# Side-chain replacements in a minibinder for a 2Fe-2S ferredoxin-type protein

The target was a bacterial 2Fe-2S ferredoxin-type domain-containing protein.

Target sequence: MKATFHYKSGDPAVVLDVDEGLTLMEAARQEGVEGIVAECGGGAIRGTCHVIVDQQWFDASGPLDPTEEVLVGLSPECEPTSRLACQIEATAGLDGIAVTIPENQI

Starting binder sequence: GPSFKELMRNVAAKIMAAKKIKSKRKYREALIAAISEFMQQLEDYLRDNKGKISKQETRDAKEMYEIVKDIKEQLLNQ

Here is the predicted structure of the unmutated complex.
Amino acid sequence: MKATFHYKSGDPAVVLDVDEGLTLMEAARQEGVEGIVAECGGGAIRGTCHVIVDQQWFDASGPLDPTEEVLVGLSPECEPTSRLACQIEATAGLDGIAVTIPENQI
Amino acid sequence: GPSFKELMRNVAAKIMAAKKIKSKRKYREALIAAISEFMQQLEDYLRDNKGKISKQETRDAKEMYEIVKDIKEQLLNQ
Repeated sequence: MKATFHYKSGDPAVVLDVDEGLTLMEAARQEGVEGIVAECGGGAIRGTCHVIVDQQWFDASGPLDPTEEVLVGLSPECEPTSRLACQIEATAGLDGIAVTIPENQI
Repeated sequence: GPSFKELMRNVAAKIMAAKKIKSKRKYREALIAAISEFMQQLEDYLRDNKGKISKQETRDAKEMYEIVKDIKEQLLNQ
């Protein structure tokens, strides 16, 4: 499926073809997308891979658990549709998903 | 005593409440206070549940503690 990573900085967006079953963090790391940090192996509790999901995609991007809420909520750039990219699994239903990488991570 | 998920939900609520504060100084102070209380709760959780929770649950709580400790230190150094 196709995922577009915009940059809050205004840098040119990156479009990735993400294999179903991968997370957006895994795909971004594989392709060397700047601004996504995958410390501690990409688990929810270790995630420092904050992205802001376009509103139209937020509900489809999957469930949030309390761990993700704590970590993303501590980001100075947290928005109402903020998620951790390691918690968004690629599915056919997310084809065309757009996210924005903040200038600063946690 | 509260479960790990209950502790996470409670501090998430305090963090979200703090985001409504308009003063940057008071916002930072509220985050530091919420994190400090949460760190104490994690210490109590690990002590009170020793031998009662899985190794994975123990690792998760310890890792969350270190993460929020680092964030608190960054906030204090601003």

All structures and binding outcomes here were predicted by computer, not measured in an experiment.

## Step 1: Asp60Val and Ile71Glu

Replacing Asp60 with valine and Ile71 with glutamate, both in the binder's third helix, left predicted binding about the same. Position 60 made no lasting contact in either form. Ile71 had rested against the target's Leu74 and Ile106, whereas glutamate kept Leu74, gave up Ile106 and formed a salt bridge with target Arg46. Binder Glu63 lost its own bridge to that arginine, so one charge pair may simply have displaced another. The starting design was kept.

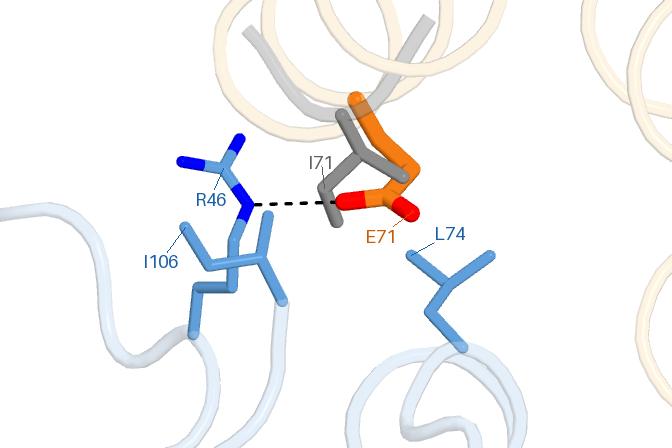
Ile71Glu, with the old side chain in gray, the new one in orange, and target Arg46, Leu74 and Ile106 in blue. Dashes in these pictures mark polar contacts in a single prediction; the text follows the consensus of the predictions, so the two can differ.

## Step 2: Lys19Asn

Lys19Asn, in the binder's first helix, brought a predicted gain and was carried forward. Lysine had hydrogen-bonded to the target backbone at Gly73 and Ser75 while lying against Gly73 and Cys78. Asparagine kept only the bond to Gly73. The contacts alone did not explain the gain, though a shorter, less flexible side chain may cost less to hold in place.

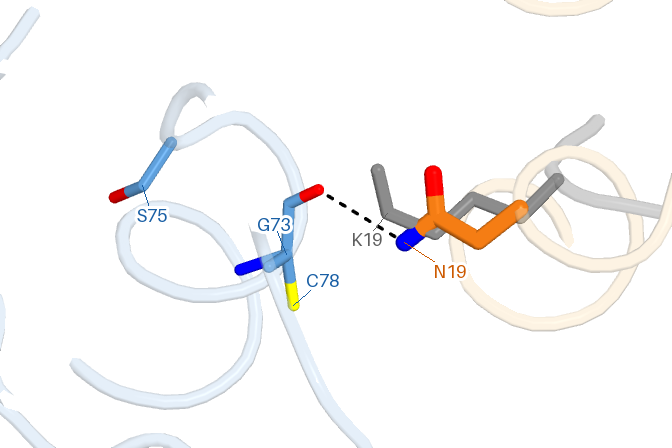
Lys19Asn beside target Gly73, Ser75 and Cys78.

## Step 3: Ile15Leu

With Ile15Leu in its first helix, the binder was more likely to bind, by the model, and became the best design so far. Isoleucine had touched target Val70, Gly73 and Leu74, and leucine kept Gly73 and Leu74. Elsewhere, binder Tyr27 met target Pro76, while the binder's Asn19 hydrogen bond, Glu63 salt bridge and Met64 contact with target Leu71 dropped away. Moving the side chain's branch farther from the backbone may have let the binder settle differently.

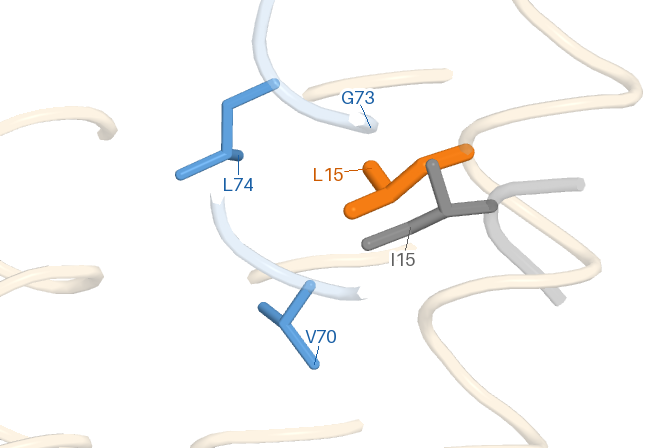
Ile15Leu facing target Val70, Gly73 and Leu74.

## Step 4: Met64Ile

Met64Ile, in the third helix, gave a predicted loss and was set aside. Methionine had lain against target Thr67 and Val70. Isoleucine touched Val70 and Leu71 instead, and binder Arg9 parted from target Pro66. Both side chains are hydrophobic, so methionine's longer, more pliable shape was probably the better fit.

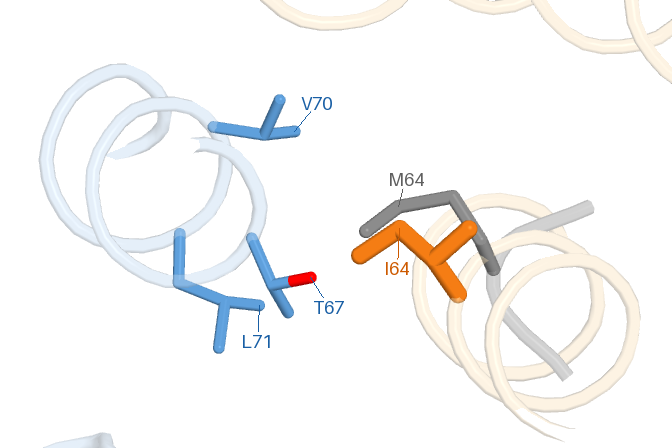
Met64Ile with target Thr67, Val70 and Leu71.

## Step 5: Met64Arg

At the same binder position, Met64Arg caused a large predicted loss and was dropped. The model could not place this variant reliably, leaving its contacts unknown. A likely cause was the introduction of a charge where methionine had covered target Thr67 and the nonpolar Val70.

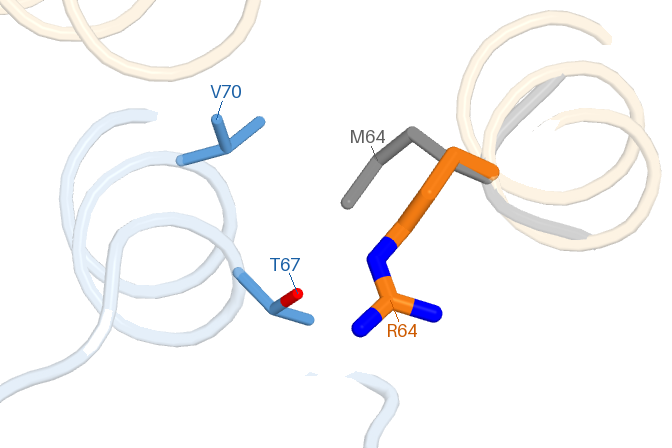
Met64Arg laid onto the earlier design's pose, near target Thr67 and Val70.

## Step 6: Ala12Trp

Ala12Trp, in the first helix, made the design far less likely to bind, by the model, so alanine stayed. Its methyl group had sat against target Glu69 and Val70, and with tryptophan no dependable binding arrangement emerged. Where even alanine reaches the target, there is presumably little room for a bulky ring system.

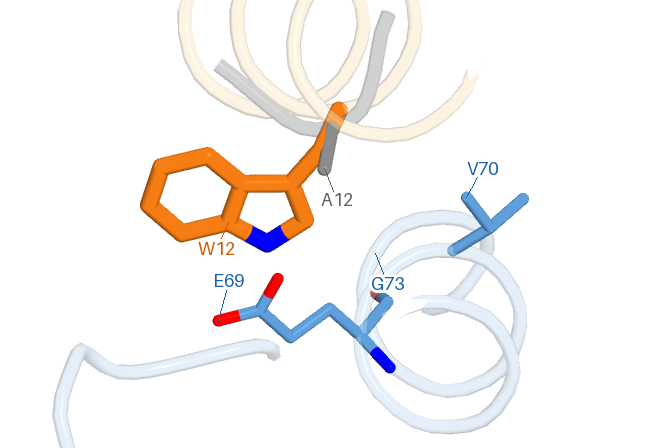
Ala12Trp near target Glu69, Val70 and Gly73.

## Step 7: Met16Arg and Ile71Val

Together, Met16Arg in the first helix and Ile71Val in the third produced a predicted gain, and both were kept. Position 16 traded a contact with target Cys78 for a salt bridge with target Glu69. At binder position 71, the smaller valine still reached target Leu74. The new charge pair or the trimmer side chain could have helped, but neither was tested alone.

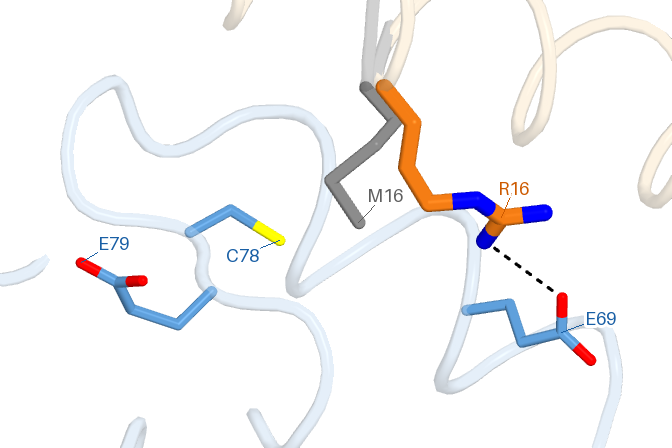
Met16Arg with target Glu69, Cys78 and Glu79.

## Step 8: Leu31Met

Leu31Met, in the second helix, yielded a predicted gain and gave a new best design so far. Leucine had only grazed target Leu74, whereas methionine settled against it, and binder Asn19 regained its hydrogen bond to the backbone of target Gly73. Methionine's extra reach probably closed a gap in the hydrophobic cover around Leu74.

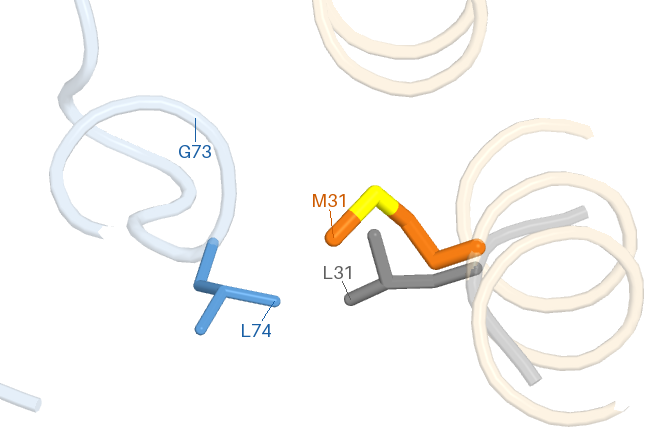
Leu31Met beside target Gly73 and Leu74.

## Step 9: Tyr27His

The second-helix replacement Tyr27His led to a predicted loss and was not kept. Tyrosine had leaned on Pro76 in a target loop, but histidine found no stable partner. Binder Met8 and Ala12 also lost touch with target Thr67 and Val70, respectively. Tyrosine often stacks well on proline, and the smaller, more polar histidine ring seemed a poor substitute.

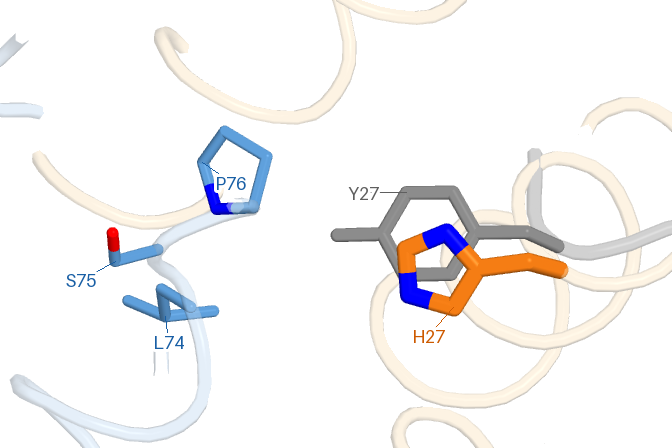
Tyr27His near target Leu74, Ser75 and Pro76.

## Step 10: Tyr27Ile

Tyr27Ile also left the binder less likely to bind, by the model, and tyrosine remained. The contact with target Pro76 vanished, along with the binder's Glu63 salt bridge and its Leu15 contact with target Val70. Binder Asn19 switched its hydrogen bond from target Gly73 to Ser75. Hydrophobicity alone was apparently not enough at position 27.

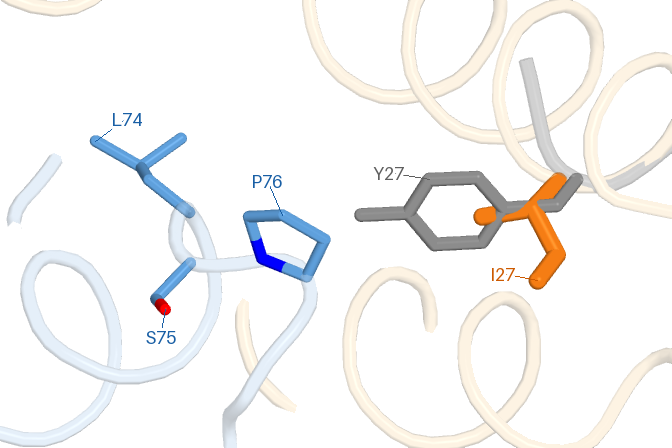
Tyr27Ile alongside target Leu74, Ser75 and Pro76.

## Step 11: Val71Leu

In the binder's third helix, Val71Leu came out as a predicted loss and was discarded. Both side chains touched target Leu74, and the only contact lost lay elsewhere, between binder Ala12 and target Val70. The local contacts offered no clear explanation.

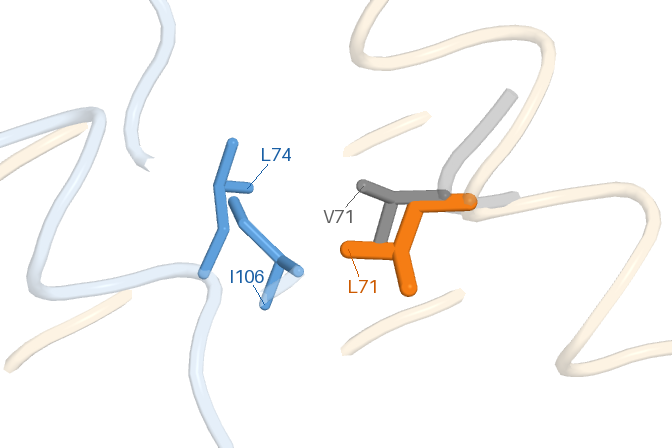
Val71Leu with target Leu74 and Ile106.

## Step 12: Asn19Phe

Asn19Phe, in the first helix, resulted in a predicted loss, so asparagine was retained. Phenylalanine lay against target Pro76 and Cys78, but its side chain could not hydrogen-bond to the Gly73 backbone as asparagine had. Since lysine had also fared worse than asparagine, this spot appeared to suit a compact polar residue.

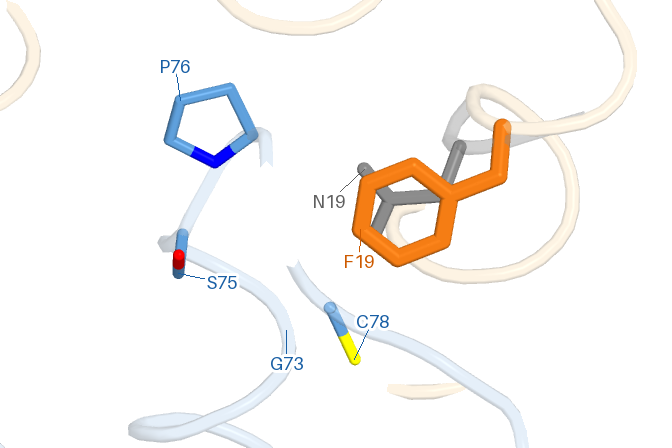
Asn19Phe among target Gly73, Ser75, Pro76 and Cys78.

## Step 13: Arg16Glu and Leu31's successor, Met31Gln

Combining Arg16Glu with Met31Gln made binding less likely, by the model, and neither was adopted. Binder Arg16 no longer held a steady contact in the best design so far, and glutamate made none either. Gln31 exchanged methionine's nonpolar contact with target Leu74 for a hydrogen bond to its backbone, while binder Leu15 lost target Val70. Poorer cover of Leu74, a negative charge near target Glu69, or both could have been responsible.

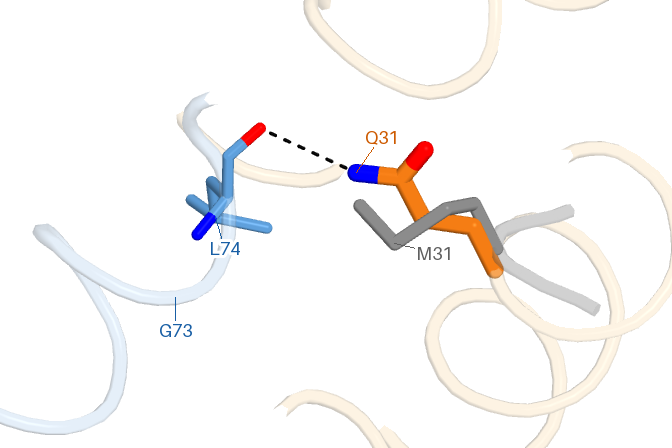
Met31Gln next to target Gly73 and Leu74.

## Step 14: Lys5Met

Lys5Met, early in the first helix, made no clear difference to predicted binding and was not carried forward. Methionine rested on target Pro66, which lysine had only brushed. Binder Asn19 and Glu63 gained contacts with target Cys78 and Arg46, respectively, while binder Ala12 lost target Val70. These shifts may have been minor or may have cancelled out.

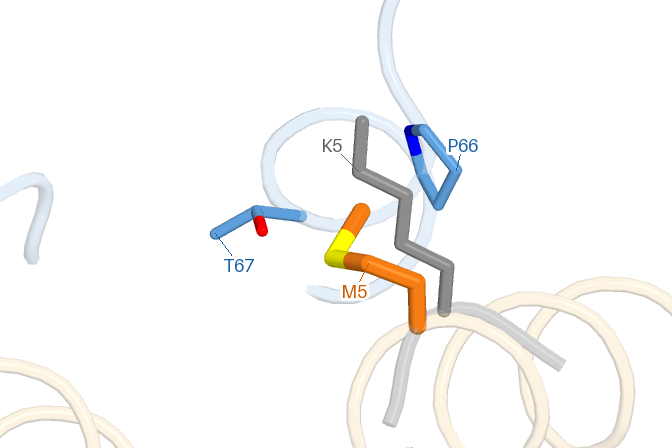
Lys5Met near target Pro66 and Thr67.

## Step 15: Arg16Gly and Ile67Tyr

Pairing Arg16Gly in the first helix with Ile67Tyr in the third brought a predicted loss, and both were dropped. Position 16 had no lasting contact before or after. Ile67 had touched target Arg46 and Leu71, whereas tyrosine touched Leu71 and Leu74. The binder's Glu63 salt bridge and its Ala12 contact with target Val70 disappeared. Glycine may have loosened its helix, or tyrosine may have crowded the interface; the effects could not be separated.

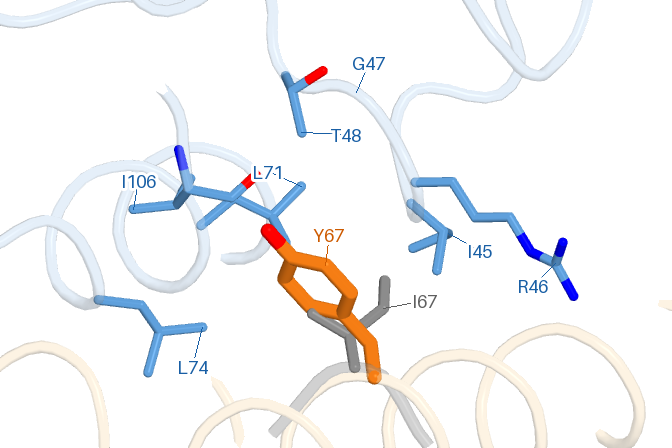
Ile67Tyr with target residues including Arg46, Leu71, Leu74 and Ile106.

## Step 16: Arg9Trp

After Arg9Trp in the first helix, predicted binding was essentially unchanged, and arginine stayed. Arginine had touched target Pro66, while tryptophan spread across Asp65, Pro66 and Glu69. This position seemed to have room for a large ring, but covering partly acidic surface may have offered little reward.

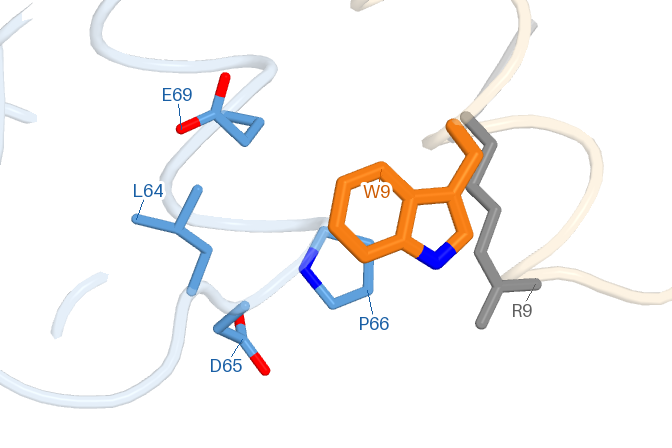
Arg9Trp beside target Leu64, Asp65, Pro66 and Glu69.

## Step 17: Arg9Phe and Tyr27Met

A binder carrying Arg9Phe and Tyr27Met was less likely to bind, by the model, and was set aside. The new side chains kept the old contacts with target Pro66 and Pro76, respectively. Binder Asn19 gained target Ser75 and Pro76, and binder Val71 reached target Ile106, but the binder's Glu63 salt bridge and Leu15 contact with target Val70 were lost. This step alone could not show which replacement was costly.

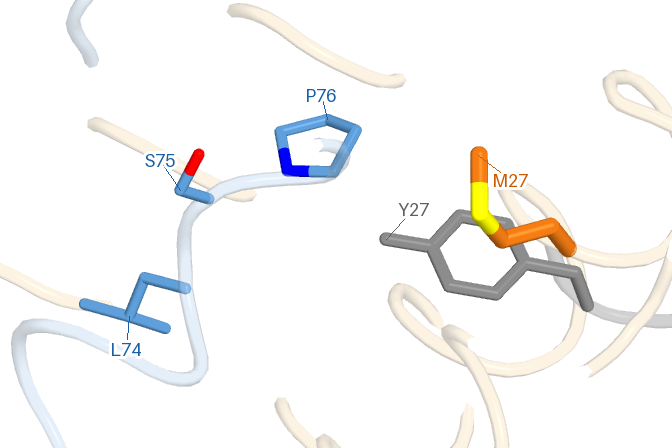
Tyr27Met facing target Leu74, Ser75 and Pro76.

## Step 18: Met64Arg

Met64Arg, now made in the updated binder, gave a predicted loss and was again rejected. Methionine had spanned target Thr67, Val70 and Leu71. Arginine instead hydrogen-bonded to the backbone of target Ile45, and binder Ala12 and Tyr27 lost target Val70 and Pro76, respectively. The polar bond apparently could not repay the lost hydrophobic contact.

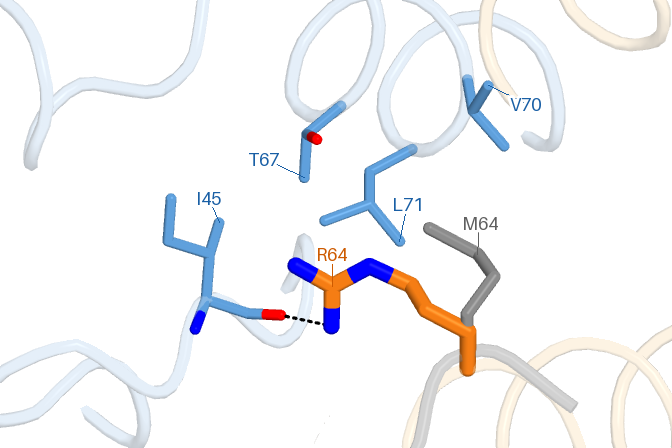
Met64Arg with target Ile45, Thr67, Val70 and Leu71.

## Step 19: Arg9Phe and Phe38Tyr

Arg9Phe with the second-helix replacement Phe38Tyr left the prediction about level, and neither was kept. Binder position 9 still met target Pro66, and position 38 only skimmed target Val70 with either ring. Phe9 thus seemed tolerated, which pointed to Tyr27Met as the likelier cause of the loss in step 17.

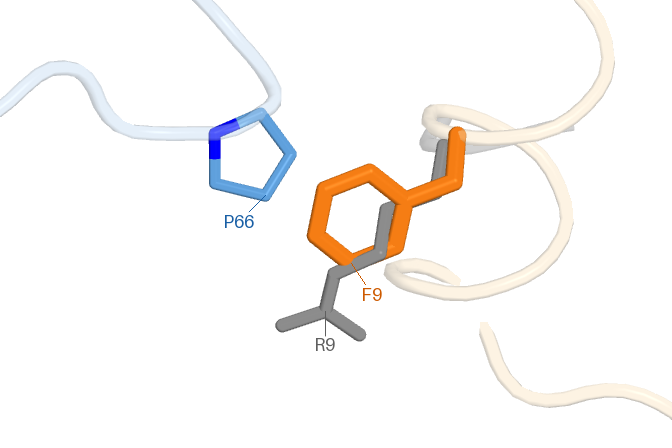
Arg9Phe next to target Pro66.

## The best design and what the target favored

The best design overall came from step 8 and carried Ile15Leu, Met16Arg, Lys19Asn, Leu31Met and Ile71Val. By the model, it was far more likely to bind than the starting design, and its interface was predicted with confidence.

Final binder sequence: GPSFKELMRNVAAKLRAANKIKSKRKYREAMIAAISEFMQQLEDYLRDNKGKISKQETRDAKEMYEIVKDVKEQLLNQ

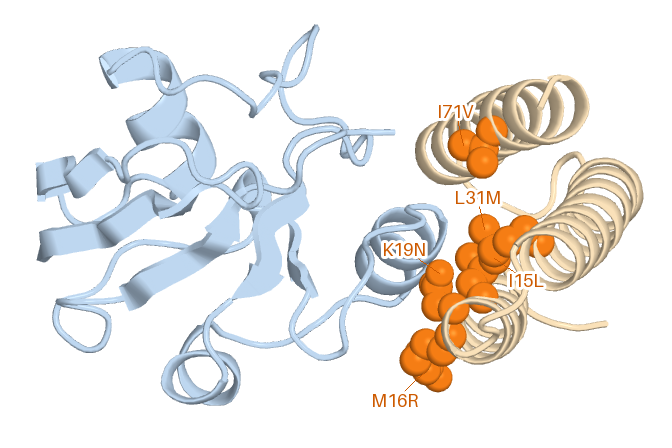
The whole final complex, with the target in pale blue, the binder in pale orange and side chains that differ from the start as orange spheres.

The predictions favored a closely fitted nonpolar surface over the target helix bearing Pro66, Thr67, Val70, Leu71 and Leu74. Binder Met8, Val11, Ala12, Leu15 and Met64 gathered around target Val70, while binder Leu15, Met31, Ile35, Val68 and Val71 surrounded target Leu74. Shape mattered: the model preferred leucine at 15, flexible methionines at 31 and 64, and small side chains at 12 and 71, with alanine beating tryptophan and valine beating leucine.

Around that core, the predictions favored a compact Asn19 bonded to the backbone of target Gly73, and the Tyr27 ring against target Pro76. Binder Glu63 and Ile67 met target Arg46, although the salt bridge came and went. Larger nonpolar contacts at binder positions 5 and 9 brought no predicted benefit. By the model, the choices to avoid were phenylalanine at 19, giving up tyrosine at 27 and, above all, bulk at 12 or arginine at 64.